The target is ApaG, a protein from Phycisphaerae annotated as a Co2+/Mg2+ efflux protein, and the sequence used may be one domain of it: MQRPAPHTTGSVSLTRGFRVSVSPRFEPDHSDPAEPRFVFSYRIRIRNESDIRAQLLSRDWKITDGRGVTHLVRGDGVVGHQPDLSPGQGFEYSSFCPLPTDWGTMEGAYTMETVNPDGSRGERFQIEVGRFYLMT

The starting design is a 68-residue minibinder: MTREEQIEQLRKYFLENPGDPVFQALFKIVYKGNYSDEQIKEVKKFAADNGMDFDNIKSLFKEVMSSH

In silico complex, binder last:
């Protein structure tokens, strides 16, 4: 898999009024190219720009390294939280992704659940995390 | 403290402390197997400072690096 030259490494996606923005960064102090190990961090910002309240329940990731090796990751919440977002609210978090190559990609989705005005639970739906690039 | 809270605390620590050599030591001990006696001592001290034993801090680190 050839190293891409994207105009931007981050991503922004809008799904049903939920905006997901990602800002990746190379972490040289945690990396060791000789092993090889290339550690990246990324900051995710989720903003509810809709008129519905929904709670983030889980995440799904597809992580692909520079050799094309892909790993799937699924888990409840994000960084130990299931943020409950009313209209206009947001949540931010950061995480790590170690790769054996000096570049790769991540993409995925969050599963959301609506919360009705009476507090009852409603529809589940996914919001997109657009592909972002982990690059030295 | 719950396991998820432990994971978040360790993740936050390493995001905020990029120069701390314990990250490199933990990574080598958990994944590569190519580490020194000094790195073992460093990780044991780090674990003790956080109320954990050596095996617990290793498993926690693996969860941090693999959980995304």
């Amino acid at each position: 898999m050839q190293r891409p030259a994207p105009h931007t490494t981050g991503s922004v996606s809008l799904t049903r009024g939920f905006r997901v923005s990602v800002s990746p960064r190379f972490e040289p102090d945690h990396s060791d190219p000789a092993e090889p190990r290339f550690v990246f961090s990324y900051r995710i910002r989720i903003r509810n720009e809709s008129d519905i309240r929904a709670q983030l329940l889980s995440r799904d990731w597809k992580i692909t390294d520079g050799r094309g090796v892909t790993h799937l990751v699924r888990g409840d919440g994000v960084v130990g939280h299931q943020p409950d977002l009313s209209p206009g609210q947001g949540f931010e978090y950061s995480s790590f992704c170690p790769l054996p190559t000096d570049w790769g990609t991540m993409e995925g989705a969050y599963t959301m659940e609506t919360v009705n005005p009476d507090g009852s639970r409603g529809e589940r739906f996914q919001i997109e995390v657009g592909r972002f690039y982990l690059m030295t | 403290m719950t396991r998820e809270e432990q994971i978040e605390q360790l993740r936050k620590y390493f995001l905020e402390n990029p120069g701390d050599p314990v990250f490199q030591a933990l990574f080598k001990i958990v994944y590569k197997g190519n580490y020194s006696d000094e790195q073992i001592k460093e990780v044991k001290k780090f674990a003790a400072d956080n109320g954990m034993d050596f095996d617990n801090i290793k498993s926690l680190f693996k969860e941090v690096m693999s959980s995304h």

The site lies largely on the target's strands, where V39, I63, V73, F96 and P98 offer nonpolar surface. Around them are the target's D29 and H30 in a helical turn, and E35, R37, V79 and G80 in loops. The binder approaches with its first two helices, the loop between them and its C-terminal end.

All structures and binding effects here are computed, and only experiments could confirm them. Each step mutates the working design, the best so far, and is compared with it.

What happens with E to K at position 4 and F to Y at position 23? The design ranks far worse, and no reliable complex is predicted. Both positions are helical: the binder's E4 lay against the target's G80, and its F23 against the target's H30 and V39. One mutation reverses a charge and the other brings a hydroxyl toward a partly nonpolar patch, so either could be responsible.

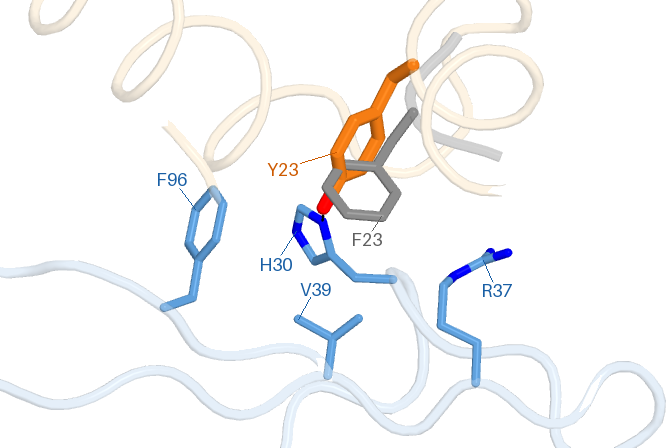
F to Y at position 23 beside H30, R37, V39 and F96, with the old side chain gray, the new one orange and target residues blue. These views use one predicted model apiece and draw its polar contacts as dashes; a bond that most other predictions lack is treated as absent in the text.

How about P to Q at position 18 with F to Q at position 27? The pair is predicted to be strongly deleterious, leaving the binder's placement uncertain. Its loop residue P18 rested on the target's D29, and F27, in helix 2, covered the target's R37 and P98. Glutamine offers neither proline's rigidity nor an aromatic face.

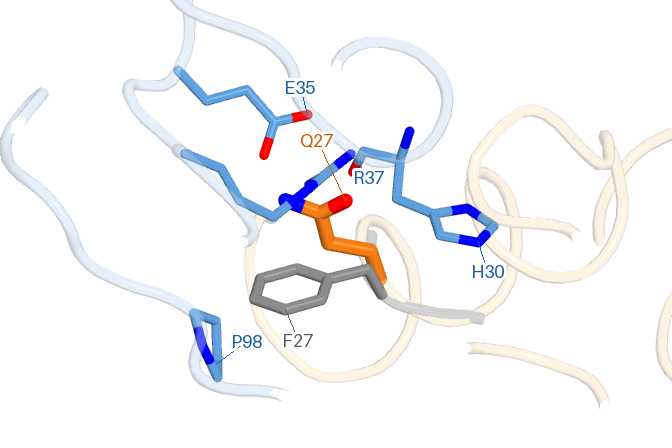
F to Q at position 27, laid onto the earlier pose, with the target's H30, E35, R37 and P98.

And F to K at position 27 with H to M at position 68? This too ranks far worse, without a dependable binding mode. Lysine would put positive charge beside the target's R37. The binder's terminal H68 nestled against the target's I63, V73 and C97 and hydrogen-bonded to the backbone of its F96, a polar role that a methionine side chain is poorly suited to.

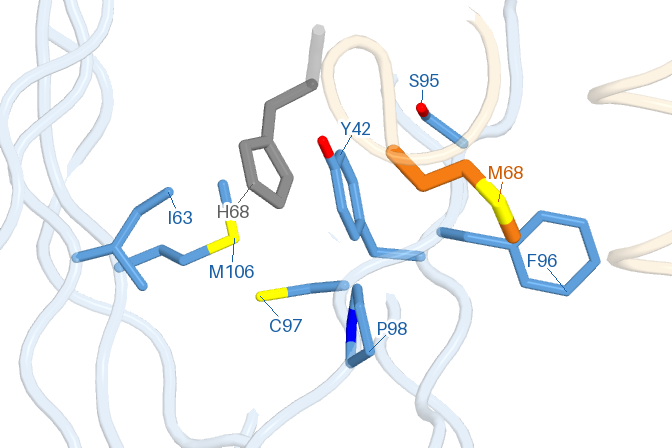
H to M at position 68, laid onto the earlier pose, with the target's Y42, I63, F96, C97 and M106.

What follows from L to Y at position 15 and F to W at position 27? The modelled interface improves greatly, and this becomes the working design. In helix 1, leucine touched the target's S94 and F96; tyrosine keeps S94 and trades F96 for R25 and S41. Tryptophan retains the target's R37 and P98 and adds a hydrogen bond to E35, though the binder's K28 loses touch with that glutamate. An indole can both cover surface and donate a hydrogen bond, which plausibly suits this spot, but the credit belongs to the pair.

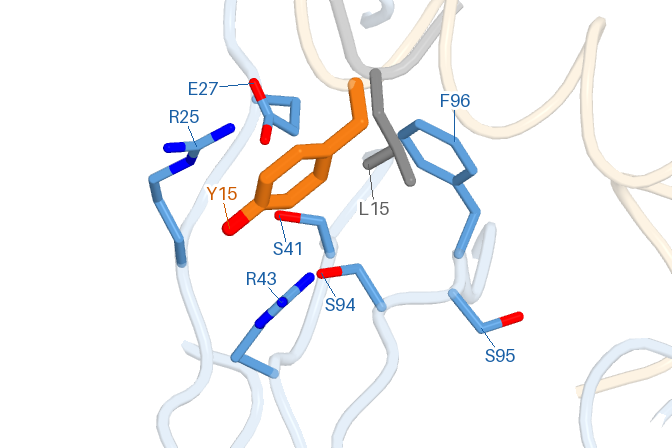
L to Y at position 15 with the target's R25, S41, S94 and F96.

Next, what of E to M at position 4 and Y to F at position 15? The design ranks better, and both mutations are carried forward. Methionine sits on the target's G80 as glutamate did. Without the hydroxyl, the ring at 15 leaves the target's R25 and lies across S41, S94, S95 and F96, suggesting that a plain aromatic ring fits this stretch of sheet more snugly.

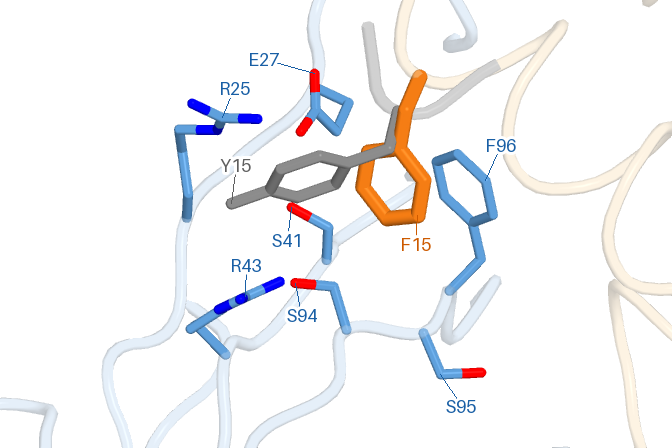
Y to F at position 15 with the target's R25, S41, S94, S95 and F96.

Where do M to I at position 4 and G to N at position 19 lead? They are predicted to be neutral, so the working design stays. Isoleucine preserves the contact with the target's G80. The binder's loop residue G19 had a backbone hydrogen bond with the target's D29, which asparagine merely grazes. That bond may be dispensable, or offset by gains such as a hydrogen bond from the binder's E8 to the target's H81.

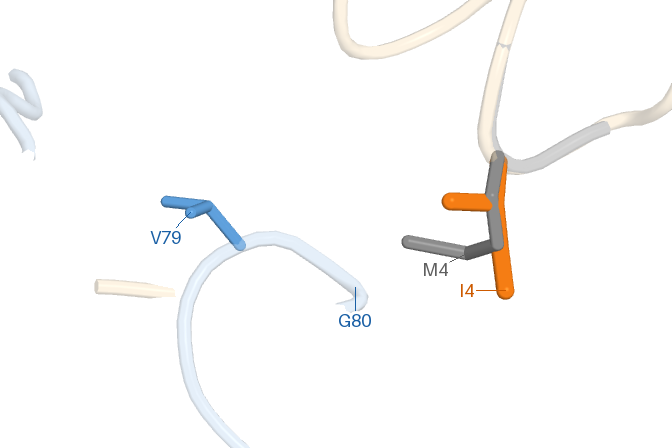
M to I at position 4 with the target's V79 and G80.

What comes of F to H at position 14 and N to Q at position 17? The pair is computed to be highly unfavorable, and no trustworthy complex emerges. The binder's F14, in helix 1, lay against the target's H30 and F96, whereas N17 only brushed H30. The smaller, more polar ring at 14 is therefore the likelier cause.

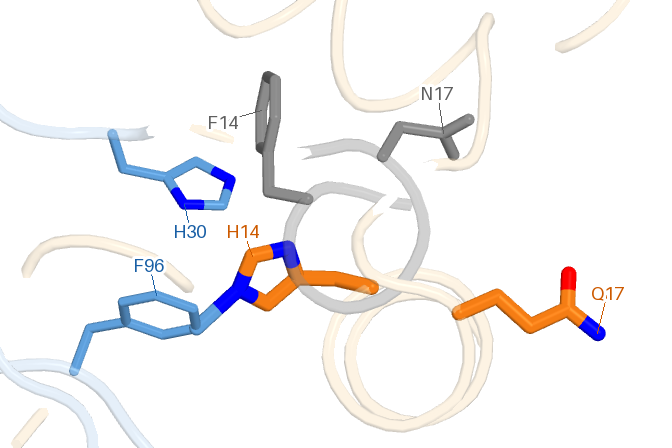
F to H at position 14 and N to Q at position 17, with the target's H30 and F96.

How does the design take F to L at position 15 with F to Y at position 23? The modelled interface deteriorates sharply. Leucine reaches the target's S94 and F96 but gives up S41 and S95. Tyrosine holds on to the target's H30 but loses R37 and V39. Both positions cover less of the target, and both may contribute.

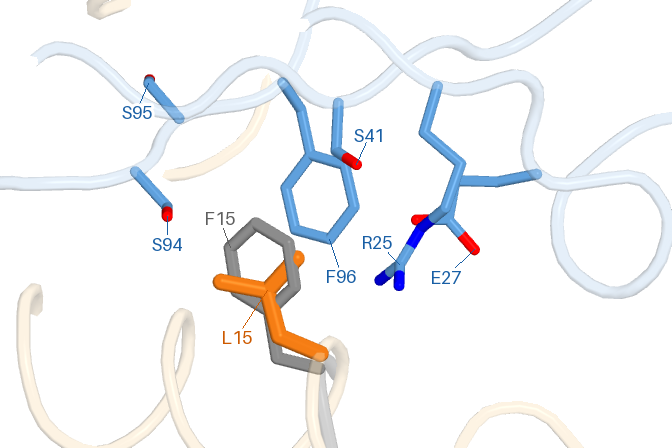
F to L at position 15 with the target's S41, S94, S95 and F96.

Suppose the mutations are F to S at position 14 and F to W at position 23? The result ranks far worse, with no convincing placement of the binder. Serine removes the ring that met the target's H30 and F96, while tryptophan may be too bulky for the space by the target's V39.

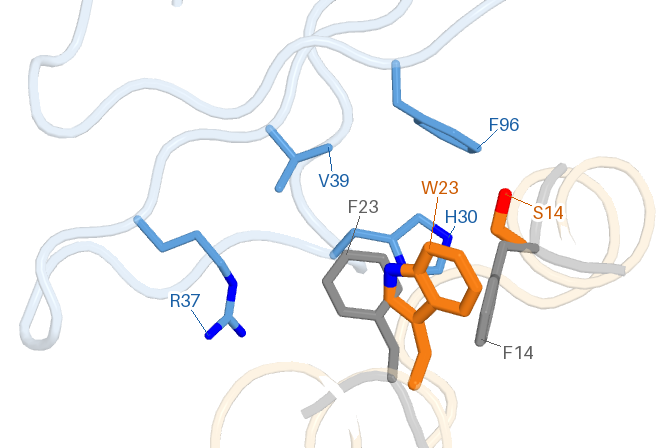
F to W at position 23 and F to S at position 14, laid onto the earlier pose, with the target's H30, R37, V39 and F96.

What about F to A at position 23 and K to A at position 32? These are predicted to be strongly deleterious. A23 scarcely reaches the target's H30, and A32, further along helix 2, cannot keep lysine's salt bridge to the target's E35. The binder's W27 now meets the target's V39 and loses its hydrogen bond to E35, as if sliding into the vacated space.

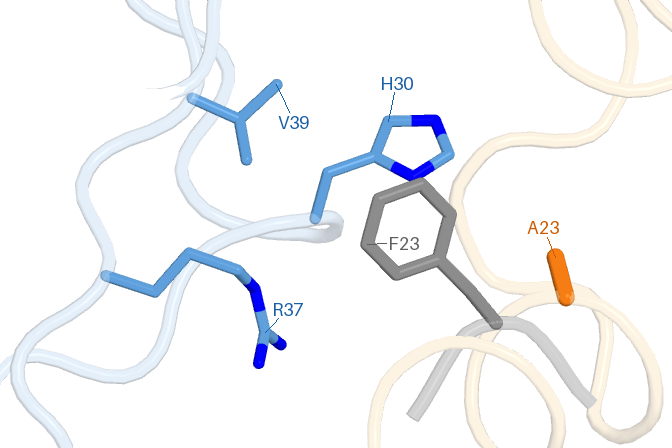
F to A at position 23 with the target's H30, R37 and V39.

How do E to V at position 8 and F to L at position 15 fare? They rank far worse. Position 8, in helix 1, makes only glancing contact near the target's V79 before and after. Leucine at 15 again loses the target's S41 and S95, and this repeat with a different partner points toward the missing ring.

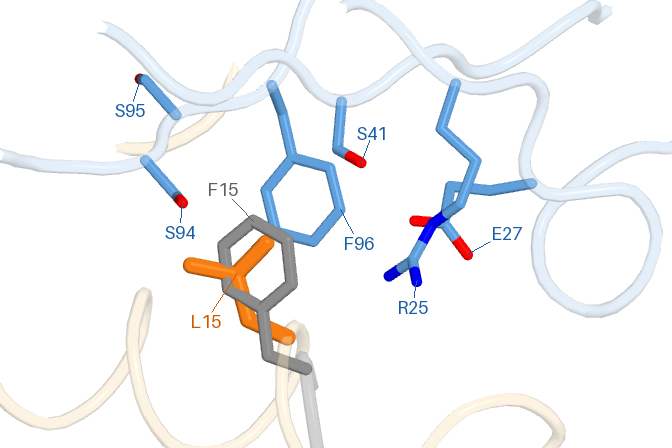
F to L at position 15 with the target's R25, S41, S94, S95 and F96.

What is the effect of M to Q at position 4 and D to A at position 20? The pair is predicted to be beneficial and joins the working design. Glutamine stays against the target's G80 and adds a hydrogen bond to the backbone of V79, a natural use for an amide. The binder's loop residue D20 had no lasting contact, and alanine just skims the target's H30. Removing a negative charge near the target's acidic D29 might also help.

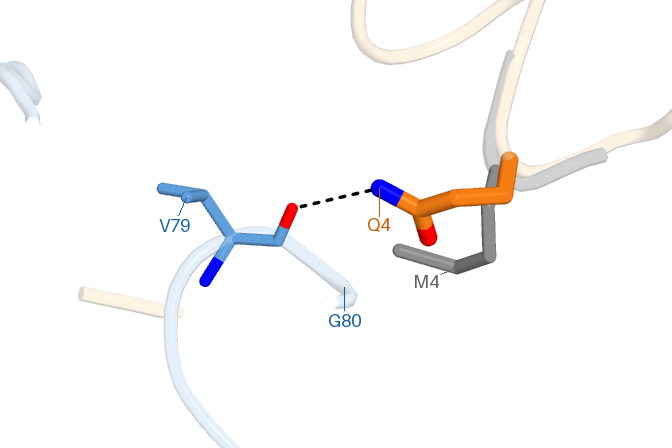
M to Q at position 4 with the target's V79 and G80.

And Q to D at position 24 with K to R at position 32? The ranking is essentially unchanged, and neither is kept. In helix 2, aspartate turns a hydrogen bond with the target's R37 into a salt bridge but comes close to the target's negatively charged D32, so attraction and repulsion may cancel. Arginine maintains the salt bridge to the target's E35 and adds a hydrogen bond to its backbone.

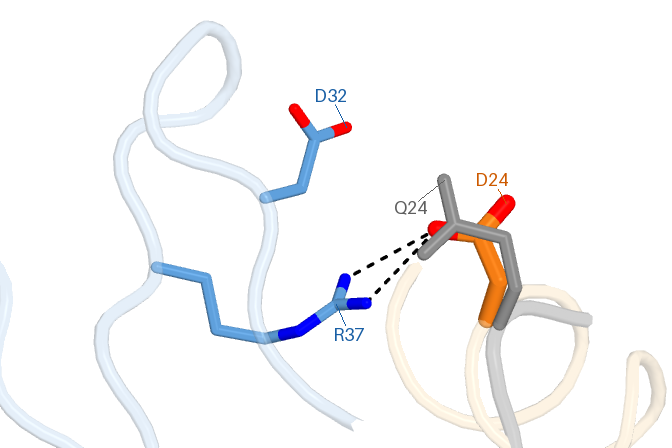
Q to D at position 24 with the target's D32 and R37.

What do Q to M at position 4 and P to I at position 18 bring? The modelled interface deteriorates greatly. Methionine forfeits the hydrogen bond to the target's V79. Isoleucine presses more closely on the target's D29 and H30 than proline did, and the binder's neighboring G19 switches its backbone bond from D29 to H30. Since M4 served in an earlier working design, a disturbed loop may account for much of the drop.

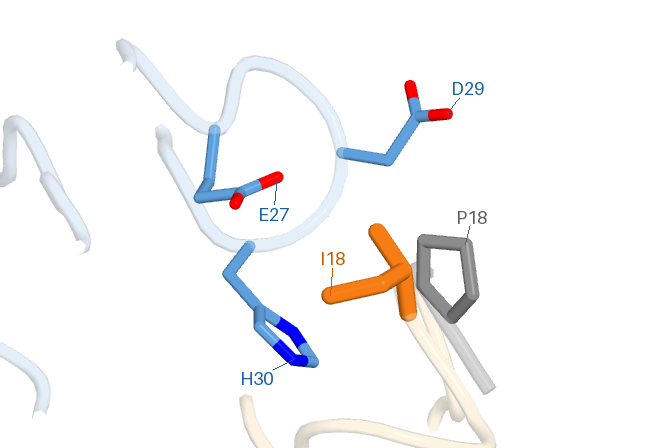
P to I at position 18 with the target's E27, D29 and H30.

How about K to R at both position 32 and position 41? The effect is computed to be neutral, and the working design stands. The binder's R32 again gains a hydrogen bond to the backbone of the target's E35, with no evident reward. Its position 41, in helix 3, has no persistent target contact with either side chain.

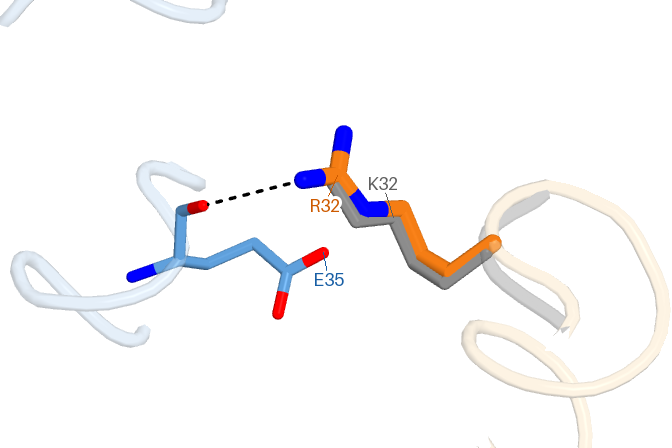
K to R at position 32 with the target's E35.

What if K to R at position 32 comes with N to Q at position 56? The design ranks about the same and is set aside. The binder's position 56, in helix 4, stays clear of the interface, while R32 engages the target's E35 as before. Lysine and arginine appear interchangeable here, presumably because either supplies the charge.

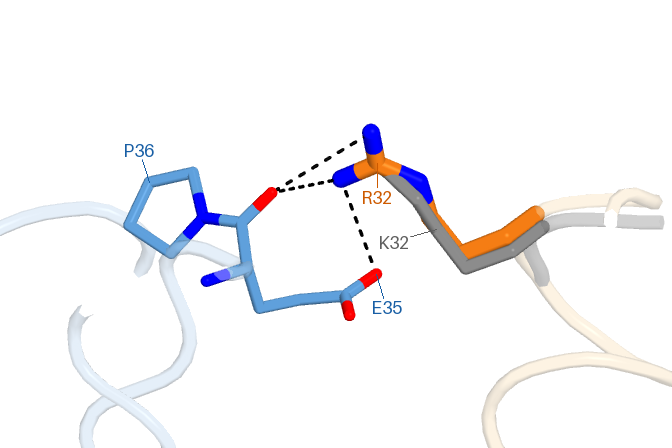
K to R at position 32 with the target's E35 and P36.

What results from N to H at position 17 and F to L at position 23? Together they are computed to be very unfavorable. Histidine loses the faint contact with the target's H30. Leucine, though hydrophobic, only grazes H30 and abandons the target's R37 and V39. As with alanine at 23, the binder's W27 picks up the target's V39 and drops its hydrogen bond to E35, suggesting that F23 helps position it.

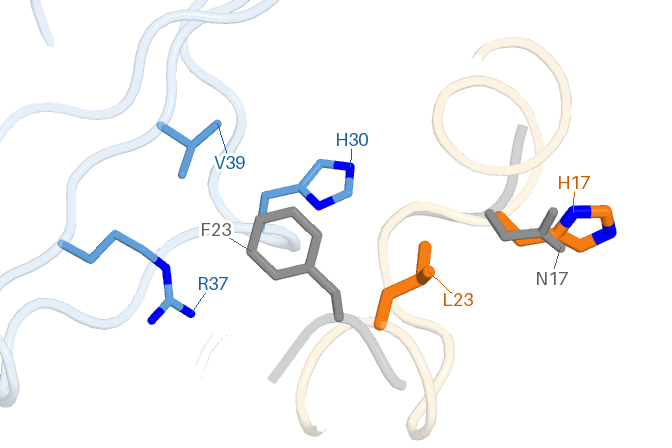
F to L at position 23 and N to H at position 17, with the target's H30, R37 and V39.

Where does E to Y at position 8 with F to Y at position 23 leave the design? It ranks far worse, and the complex cannot be modelled with confidence. The binder's E8 was marginal to the interface, although a bulky ring there could interfere. Tyrosine at 23 has now accompanied a large drop with three different partners, which implies that its hydroxyl fits poorly near the target's V39.

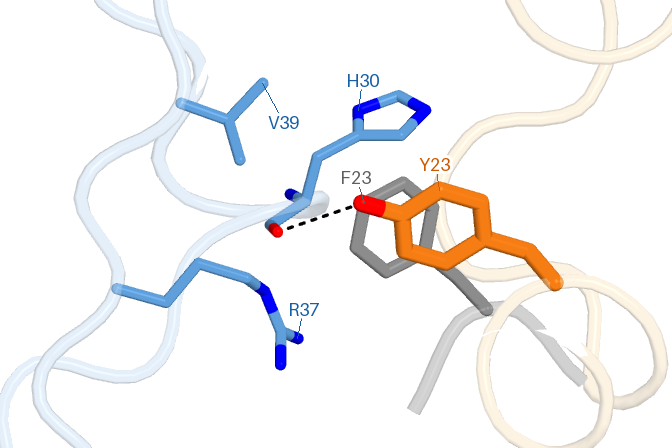
F to Y at position 23 with the target's H30, R37 and V39.

What happens with F to Y at position 15 and V to I at position 64? The modelled interface deteriorates severely. Tyrosine shifts toward the target's R25 and R43 and away from S95 and F96, while isoleucine, in helix 4, loosens valine's contact with the target's F96. Tyrosine at 15 was part of an earlier gain over leucine, so it seems usable but less apt than phenylalanine, and position 64 may share the blame.

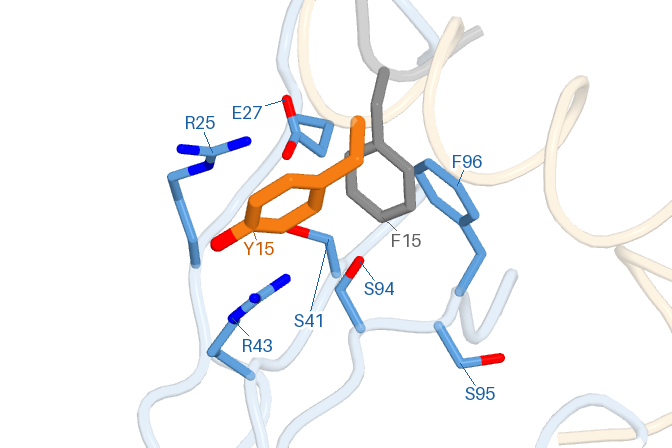
F to Y at position 15 with the target's R25, R43, S95 and F96.

The best design overall carries E to Q at position 4, L to F at position 15, D to A at position 20 and F to W at position 27. It ranks far better than the start, and its interface is predicted with confidence: MTRQEQIEQLRKYFFENPGAPVFQALWKIVYKGNYSDEQIKEVKKFAADNGMDFDNIKSLFKEVMSSH

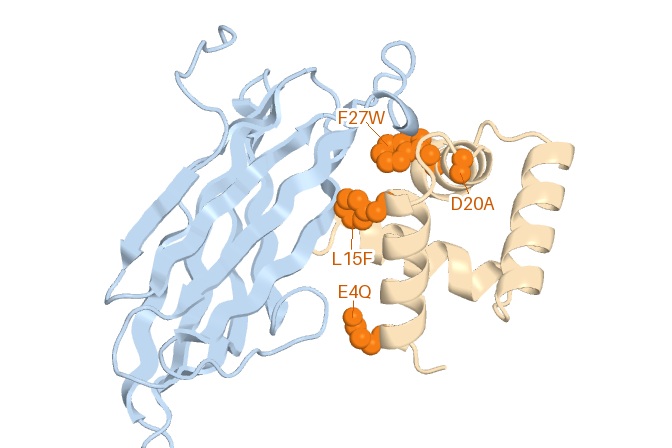
The final complex, with the target pale blue, the binder pale orange and side chains that differ from the start as orange spheres.

The predictions favor an aromatic core on the binder: F14 against the target's H30 and F96, F15 across its S41 and S94 to F96, F23 by its H30, R37 and V39, and W27 over its R37 and P98 with a hydrogen bond to E35. Around that core, they favor glutamine at 4 for the target's V79 backbone, a hydrogen-bonding partner at 24 for its R37, and lysine or arginine at 32 for its E35. The binder's V64 and M65 add nonpolar cover on the target's F96, and H68 settles among the target's Y42, W61, I63 and C97.

Because mutations came in pairs, each single preference is an inference. Still, the predictions argue against smaller or more polar side chains at binder positions 14 and 27, leucine or tyrosine in place of F15, and replacing P18. They argue most consistently for keeping F23, where every substitute tried, whether smaller, larger or hydroxylated, came with a large drop.